# Varying a minibinder against ribosomal silencing factor RsfS

The surface covered by this binder is one face of a β-sheet, together with the loops and helix beside it. It mixes aliphatic and aromatic side chains with charged ones and belongs to RsfS, a ribosomal silencing factor from Eubacteriales.

Target sequence: MLGSRELAQLAARAAEDKKAQDILILDMRELTLVCDYLLLSSGGSPPQIRAIADHVKDRLAAAGFILLRREGYAVGRWVLLDYGDLIVHVFHPHERSFYALERLWGDAPVLRPADGEVLLAHNA

Starting binder, 75 residues: MKKEEIIKEMIKDFKELLEGTEESIDAVEKGIEKFFENEELRVSHPDLYALLPEAFVNLAYLAIKIRKIIRKLEK

Predicted complex (target, then binder):
């Protein structure tokens, strides 16, 4: 059974398959009880944002993971997919929206989606 | 009041709070749609570029937190 880290990586690959931009996985395990990981990604238009979200959902369903809640899909400017231990964001590349979300969790370590390595914040 | 009765009351109250929070998410979402469909509004109220998405995400994460509280109480 895939753990939450592998779930986040699968979701990131699914987003990449649909040409999502600015893909980041944030490790939230030491910062919040809300989730283990955040996946952040961007699409260039509402149709593309919805297509990215659909593909992520289809790929995760094929791996046995059921979507708990979806927000923002109809408007297609900021879609949130709640998988419990993973929260997936697909949003329009509006700089202030993306920056505002990252600012809330700016200290979270970043996981590289392509090879699964964790990029840890510098901790001297 | 017994622990089990308190838990049942909390679940009921948090489910009602969740419903209200979800309605608030819908309202902000509609506001975002109107804002991004109207160039004149975007020019006259540029601060809303940041404020509307911030309201949406804060409400969405509040809803996620409330759902987690309910789940823990139901265990």

The binder starts with helix 3 lying across target Val34, Trp78, Leu80, Ile87 and His89, while helix 1 runs past target Arg69, Glu71 and the loop that follows. Nothing here is measured: all structures and effects on binding are a model's predictions. Each variant is built from, and compared with, the working design, meaning the best one so far.

## 1. P46K/A60D

P46K/A60D is likely a setback. Binder Pro46 and Ala60, both in helix 3, only graze target Arg96 and Leu80, respectively, and the variant cannot be placed reliably. An aspartate beside nonpolar Leu80 may be costly to bury, and a lysine may repel Arg96, but their effects cannot be separated. Neither change is kept.

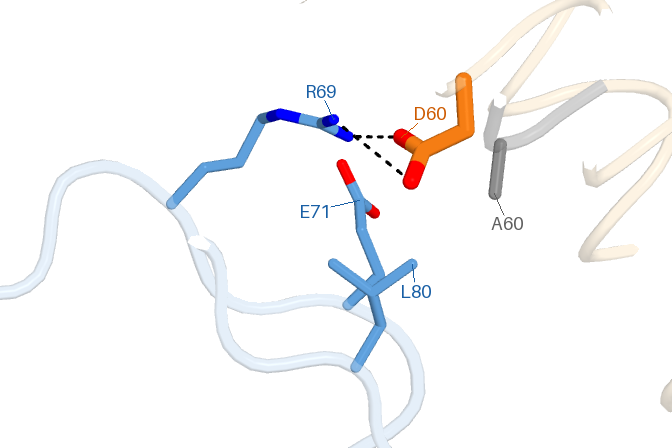
A60D near target Arg69, Glu71 and Leu80, with the old side chain gray, the new one orange and target residues blue. Here and below, any dashes link polar atoms that lie close in one sampled model; some don't hold up in repeat predictions, and the text doesn't count them.

## 2. V57L/K68L

Model output for V57L/K68L: impaired binding to the target. In helix 3, binder Val57 rests on target Trp78, while binder Lys68 hydrogen-bonds to the backbone of target Val34 and Gly84. The variant has no dependable pose. Leucine cannot donate those hydrogen bonds, a plausible cost, though the altered shape at position 57 may also matter. The starting design stays.

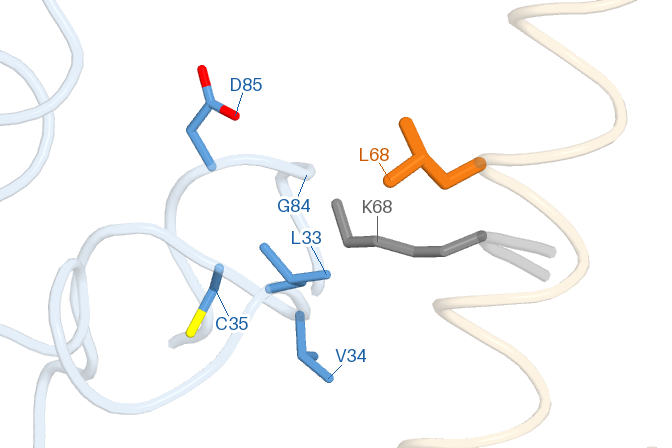
K68L beside target Val34, Gly84 and Asp85.

## 3. P53M

In the model, the P53M variant looks like a better binder than the working design. Binder Pro53 in helix 3 touches target Trp78 and Ser97; methionine retains the Trp78 contact. Elsewhere, binder Asp26 gains a salt bridge to target Arg69, and binder Ile32 and Phe36 reach target Val75, while binder Phe56 leaves Trp78 and binder Tyr61 leaves target Ile87. Replacing rigid proline with a flexible, helix-friendly residue may let the whole interface resettle. P53M is carried forward.

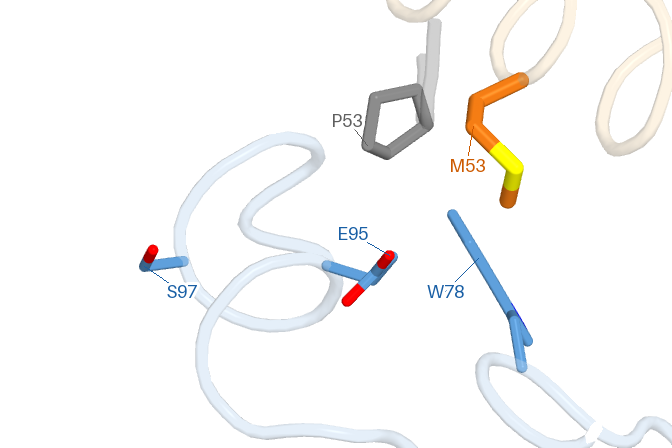
P53M with target Trp78, Glu95 and Ser97.

## 4. Y61N/K68L

If Y61N/K68L goes ahead, the working design is expected to be by far the better binder. Binder Tyr61 in helix 3 nestles against target Val34, Leu80, His89 and Trp105 and hydrogen-bonds to His89. Binder Lys68 bonds to the backbone of target Gly84 and pairs with target Asp85. No trustworthy pose emerges, perhaps because the aromatic ring and the charged amine vanish together. Both changes are dropped.

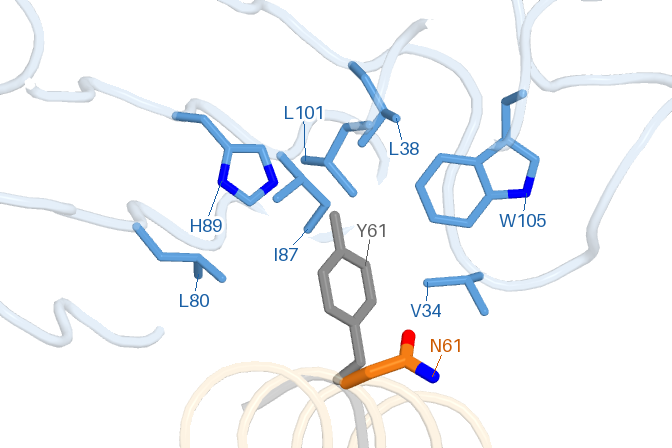
Y61N, overlaid on the earlier pose, among target Val34, Leu80, His89 and Trp105.

## 5. E29S/F56H

For E29S/F56H, the predicted direction of binding is upward. Binder Glu29 in helix 1 hydrogen-bonds to the backbone of target Gly72 but sits near the like charge of target Glu71; serine makes no lasting contact. In helix 3, binder Phe56 lies against Glu71 and Gly72, whereas histidine hydrogen-bonds to Glu71 and touches target Trp78. Both changes plausibly give Glu71 more suitable neighbors, so neither gets sole credit. Both join the working design.

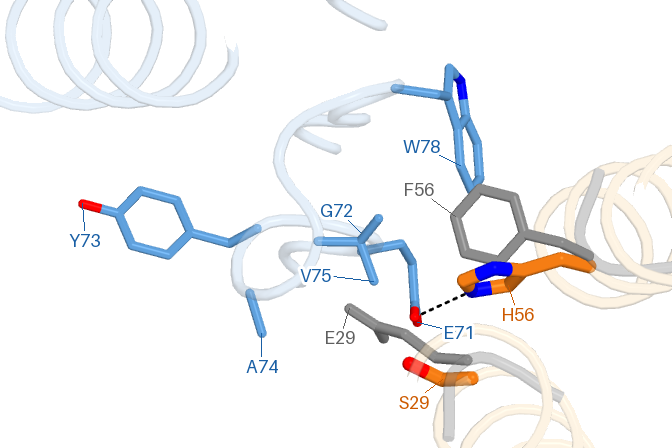
F56H and E29S around target Glu71, Gly72, Val75 and Trp78.

## 6. E22K

E22K is likely a major setback. Binder Glu22 in helix 1 forms a salt bridge with target Arg69, and with lysine there the model finds no convincing placement. The charge reversal probably turns attraction into repulsion. Glu22 stays in the working design.

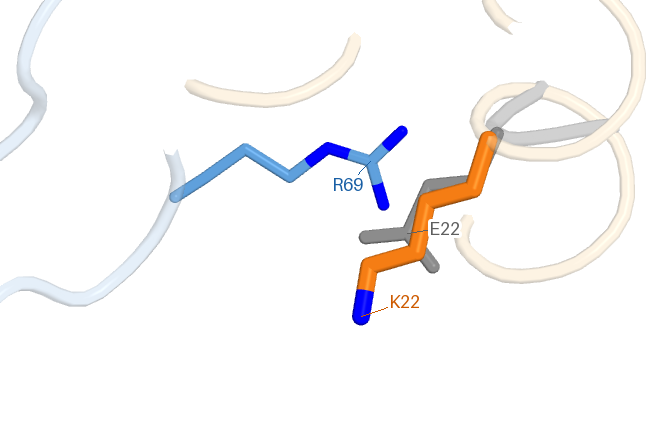
E22K, overlaid on the earlier pose, next to target Arg69.

## 7. A50D

Model output for A50D: essentially unaltered binding to the target. Binder Ala50 in helix 3 touches target Phe98, and aspartate does the same. The site may be open enough for the carboxylate to remain in water. The change is not adopted.

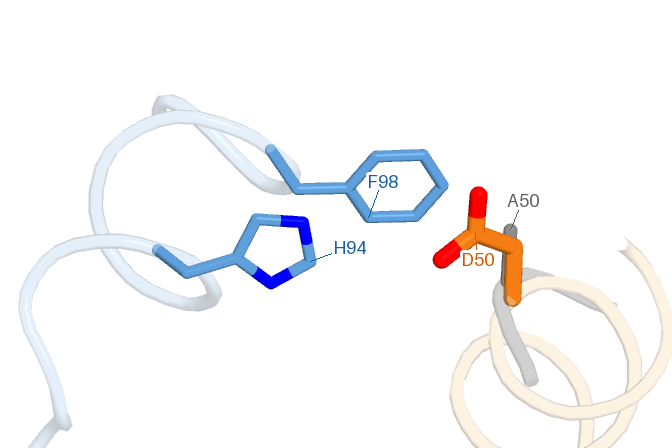
A50D beside target His94 and Phe98.

## 8. V57I/Y61F

As modelled, the V57I/Y61F variant looks like a worse binder than the working design. Binder Ile57 keeps valine's contacts with target Trp78 and Tyr99. Binder Phe61 still touches target His89 but lacks tyrosine's hydrogen bond to it and no longer reaches target Val34 or Ile87. The bond from binder His56 to target Glu71 also disappears. The missing hydroxyl is a reasonable suspect, although this pair does not isolate it. The variant is set aside.

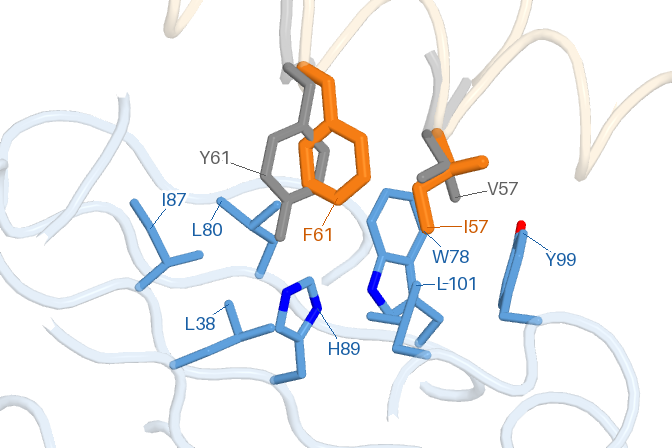
Y61F and V57I with target Trp78, Ile87, His89 and Tyr99.

## 9. E19K/E22I

If E19K/E22I goes ahead, the working design is predicted to remain much the better binder. In helix 1, binder Glu19 has no persistent target partner, while binder Glu22 pairs with target Arg69. The variant's position on the target is uncertain. Removing both acids and adding a lysine may leave this stretch too positive to sit near Arg69. The pair is discarded.

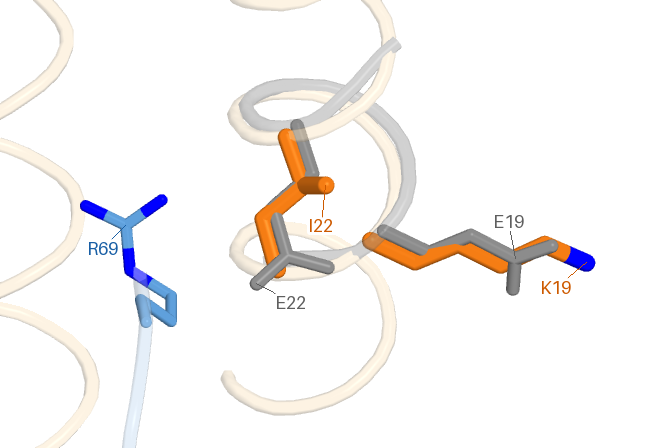
E22I and E19K with target Arg69.

## 10. F36D/H56N

For F36D/H56N, computed binding moves downward. Binder Phe36 in helix 1 lies against target Val75 and Arg77; aspartate keeps only Val75. Binder Asn56 still touches target Trp78 but lacks histidine's hydrogen bond to target Glu71. The salt bridge from binder Asp26 to target Arg69 also goes, and new packing elsewhere apparently fails to compensate. A charge against nonpolar Val75 and the lost polar pairings could each contribute. Neither change is retained.

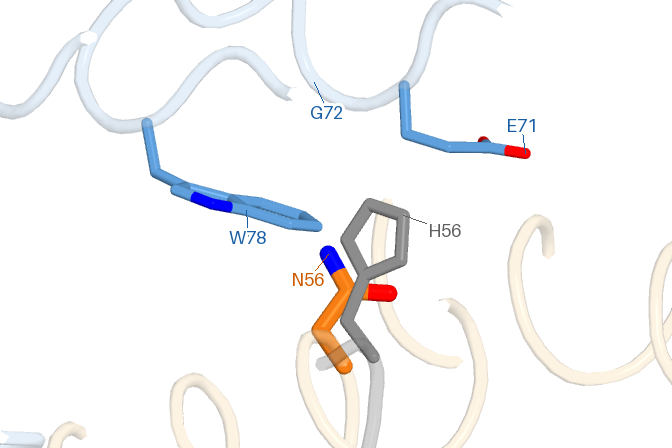
H56N near target Glu71, Gly72 and Trp78.

## 11. V57I

V57I is likely an improvement. Binder Val57 contacts target Trp78 and Tyr99, and isoleucine extends that reach to target Leu101, suggesting that its extra carbon fills spare hydrophobic space. Binder Met53 shifts from Trp78 toward target Glu95 and Phe98, and binder His56 loses its bond to target Glu71. Since V57I helps alone, Y61F is the probable liability in variant 8. Ile57 enters the working design.

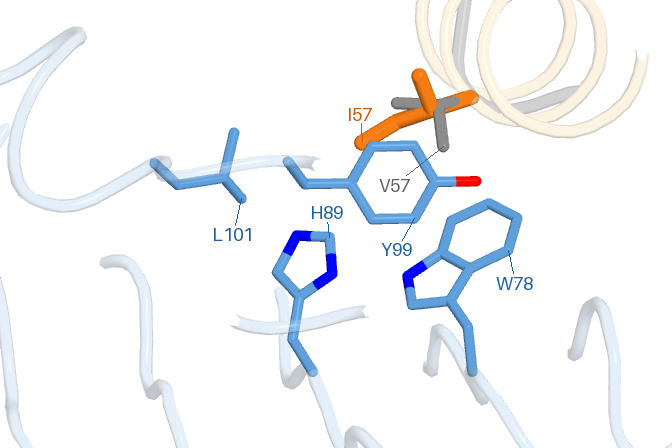
V57I among target Trp78, His89, Tyr99 and Leu101.

## 12. M53K/Y61L

Model output for M53K/Y61L: severely impaired binding to the target. Binder Met53 leans on target Glu95, Phe98 and Tyr99, and binder Tyr61 sits among target Val34, Leu80, Ile87 and His89. The variant yields no reliable complex. Lysine would bring a charge close to aromatic rings, and leucine offers neither tyrosine's flat face nor its hydrogen bond to His89, so either could be responsible. The working design stands.

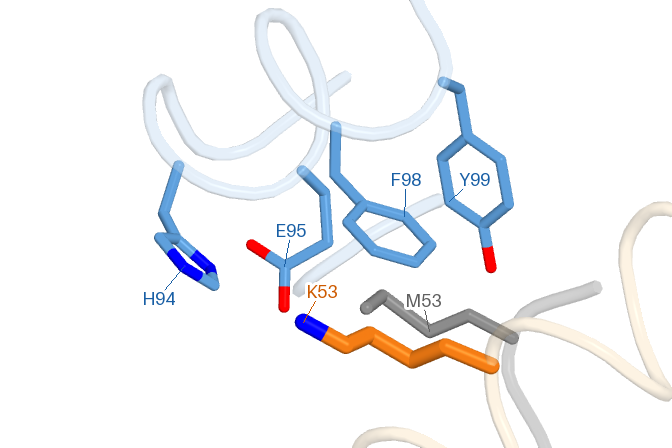
M53K with target Glu95, Phe98 and Tyr99.

## 13. K12E/K75E

By prediction, the K12E/K75E variant looks like neither a better nor a worse binder than the working design. Binder Lys12 in helix 1 and Lys75 at the chain's end make no sustained target contact, and nor do the glutamates. Charge seems to matter little at these sites off the interface. Both lysines stay.

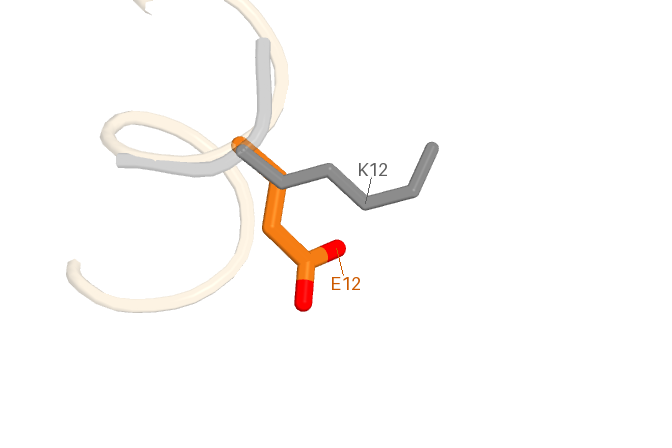
K12E, with no target residue near enough to be drawn.

## 14. E33D/Y61Q

If E33D/Y61Q goes ahead, the working design is expected to bind far better than the variant. Binder Glu33 in helix 1 only brushes target Ala74 and Val75, whereas binder Tyr61 is well seated on the sheet and bonded to target His89. The model cannot settle on a pose for the variant. Glutamine can form hydrogen bonds but probably cannot replace the ring's packing; the shorter acid at position 33 may add to the loss. Both changes are left behind.

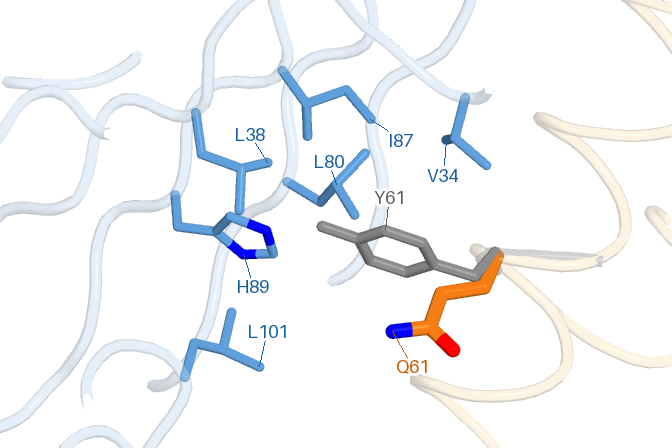
Y61Q, overlaid on the earlier pose, among target Val34, Leu80, Ile87 and His89.

## 15. M53Y/E54K

For M53Y/E54K, the modelled direction of binding is downward. Binder Tyr53 keeps methionine's packing partners, adds target Trp78 and hydrogen-bonds to the backbone of target Glu95, though the backbone bond to target Tyr99 is gone. Its neighbor at position 54 touches target Phe98 as either glutamate or lysine. Binder Ile57 loses target Leu101, while binder His56 regains its bond to target Glu71. These mixed shifts do not clearly explain the result. The pair is not kept.

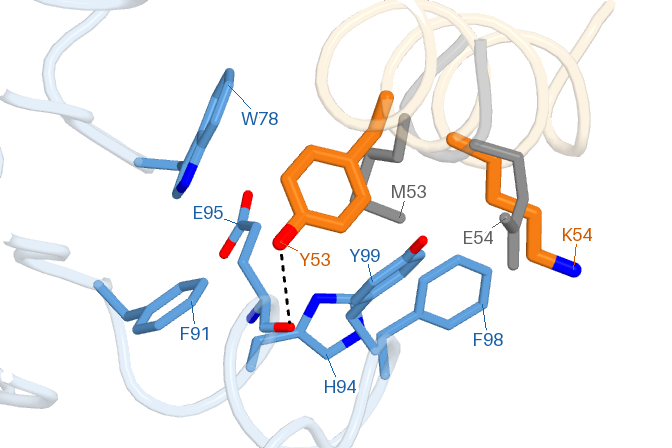
M53Y and E54K near target Trp78, Glu95, Phe98 and Tyr99.

## 16. E22I/F36L

E22I/F36L is likely an improvement. Binder Ile22 gives up glutamate's salt bridge and only skims target Arg69. Binder Leu36 keeps phenylalanine's contact with target Val75 but not with target Arg77. Meanwhile, binder Glu33 settles against target Gly72 and hydrogen-bonds to the backbone of target Tyr73 and Ala74.

The changes may together let helix 1 fit this loop better. The salt bridge at position 22 is evidently dispensable here, which hints that added positive charge contributes to the losses in variants 6 and 9. Both changes are carried forward.

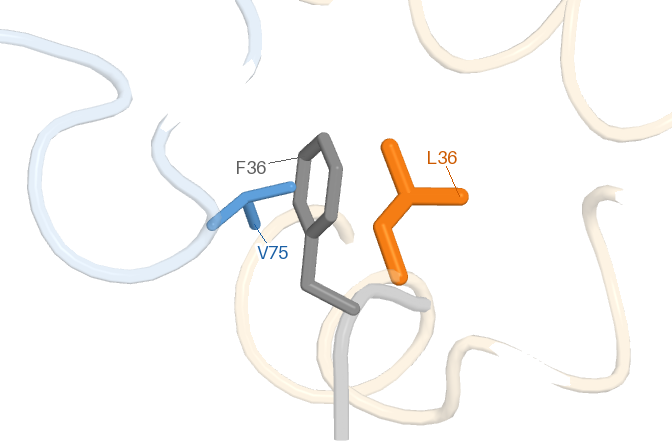
F36L beside target Val75, with the earlier binder overlaid on the variant's pose.

## 17. E33D/L36F

Model output for E33D/L36F: greatly impaired binding to the target. Binder Glu33 holds the backbone of target Tyr73 and Ala74, with binder Leu36 resting on target Val75. No credible pose is found for the variant. Aspartate may be too short to reach that backbone, and the bulkier phenylalanine may hold helix 1 away from the loop. The working design is unchanged.

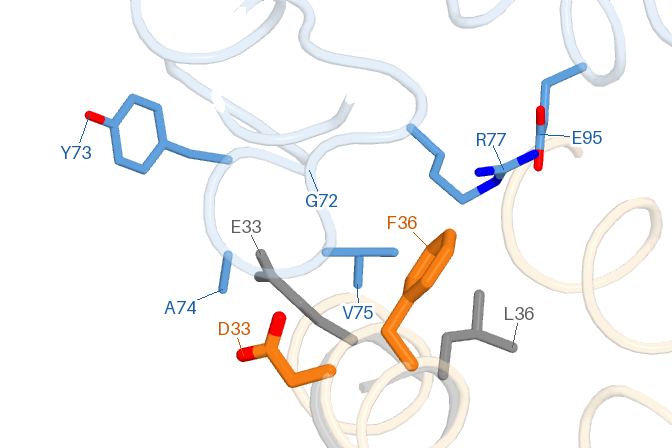
E33D and L36F, overlaid on the earlier pose, along target Gly72, Tyr73, Ala74 and Val75.

## 18. E54Y

The E54Y variant looks, in the model, like a worse binder than the working design. Binder Glu54 in helix 3 touches target Tyr99, whereas tyrosine meets target Phe98. Over in helix 1, binder Ile22, Ile25 and Ile32 gain packing, but binder Glu33 loses its hydrogen bonds to the target loop. The larger ring may shift the binder enough to trade those bonds for less useful contacts. The change is dropped.

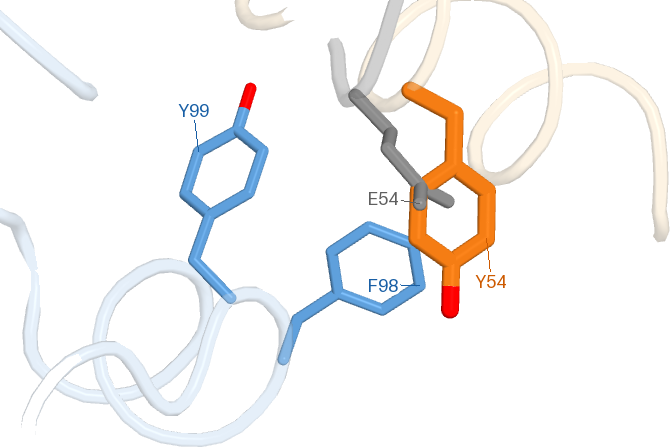
E54Y with target Phe98 and Tyr99.

## The final design

The best design overall is variant 16, which carries E22I/E29S/F36L/P53M/F56H/V57I. It is predicted to bind far better than the starting design, and its interface is modelled with confidence.

Final sequence: MKKEEIIKEMIKDFKELLEGTIESIDAVSKGIEKFLENEELRVSHPDLYALLMEAHINLAYLAIKIRKIIRKLEK

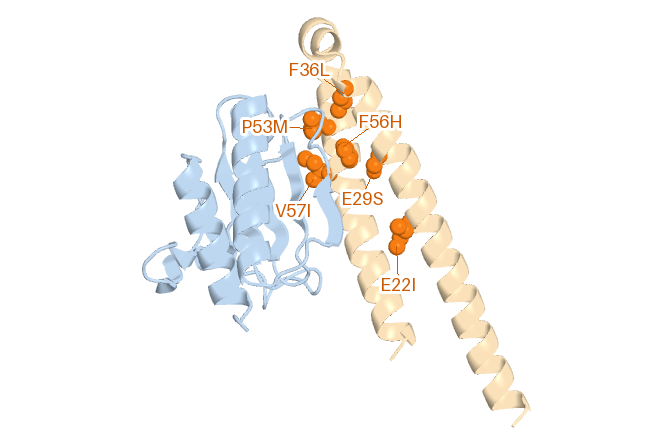
The whole final complex, with the target pale blue, the binder pale orange and side chains that differ from the start as orange spheres.

## What RsfS wants from a binder

The predictions favor a largely hydrophobic helix 3 with well-placed polar groups. Binder position 61 suits tyrosine, whose ring meets target Val34 and Ile87 and whose hydroxyl bonds to target His89; every variant replacing it fares worse, though each carries another change too. Around target Trp78, the preferred binder residues are flexible methionine at 53, branched isoleucine at 57 and histidine at 56, which can also bond to target Glu71. Lysine at binder position 68 appears worth keeping for its bonds to the backbone of target Val34 and Gly84.

On helix 1, where the support comes from paired changes, the predictions favor a glutamate at 33 long enough to reach the backbone of target Tyr73 and Ala74, leucine at 36 against target Val75, and a small neutral residue at 29. Position 22 accepts isoleucine alongside binder Leu36.

The predictions argue against positive charge at binder position 22 near target Arg69, and against tyrosine at 54. More tentatively, they disfavor shortening the acid at 33 or placing aspartate against nonpolar target residues at binder positions 36 and 60.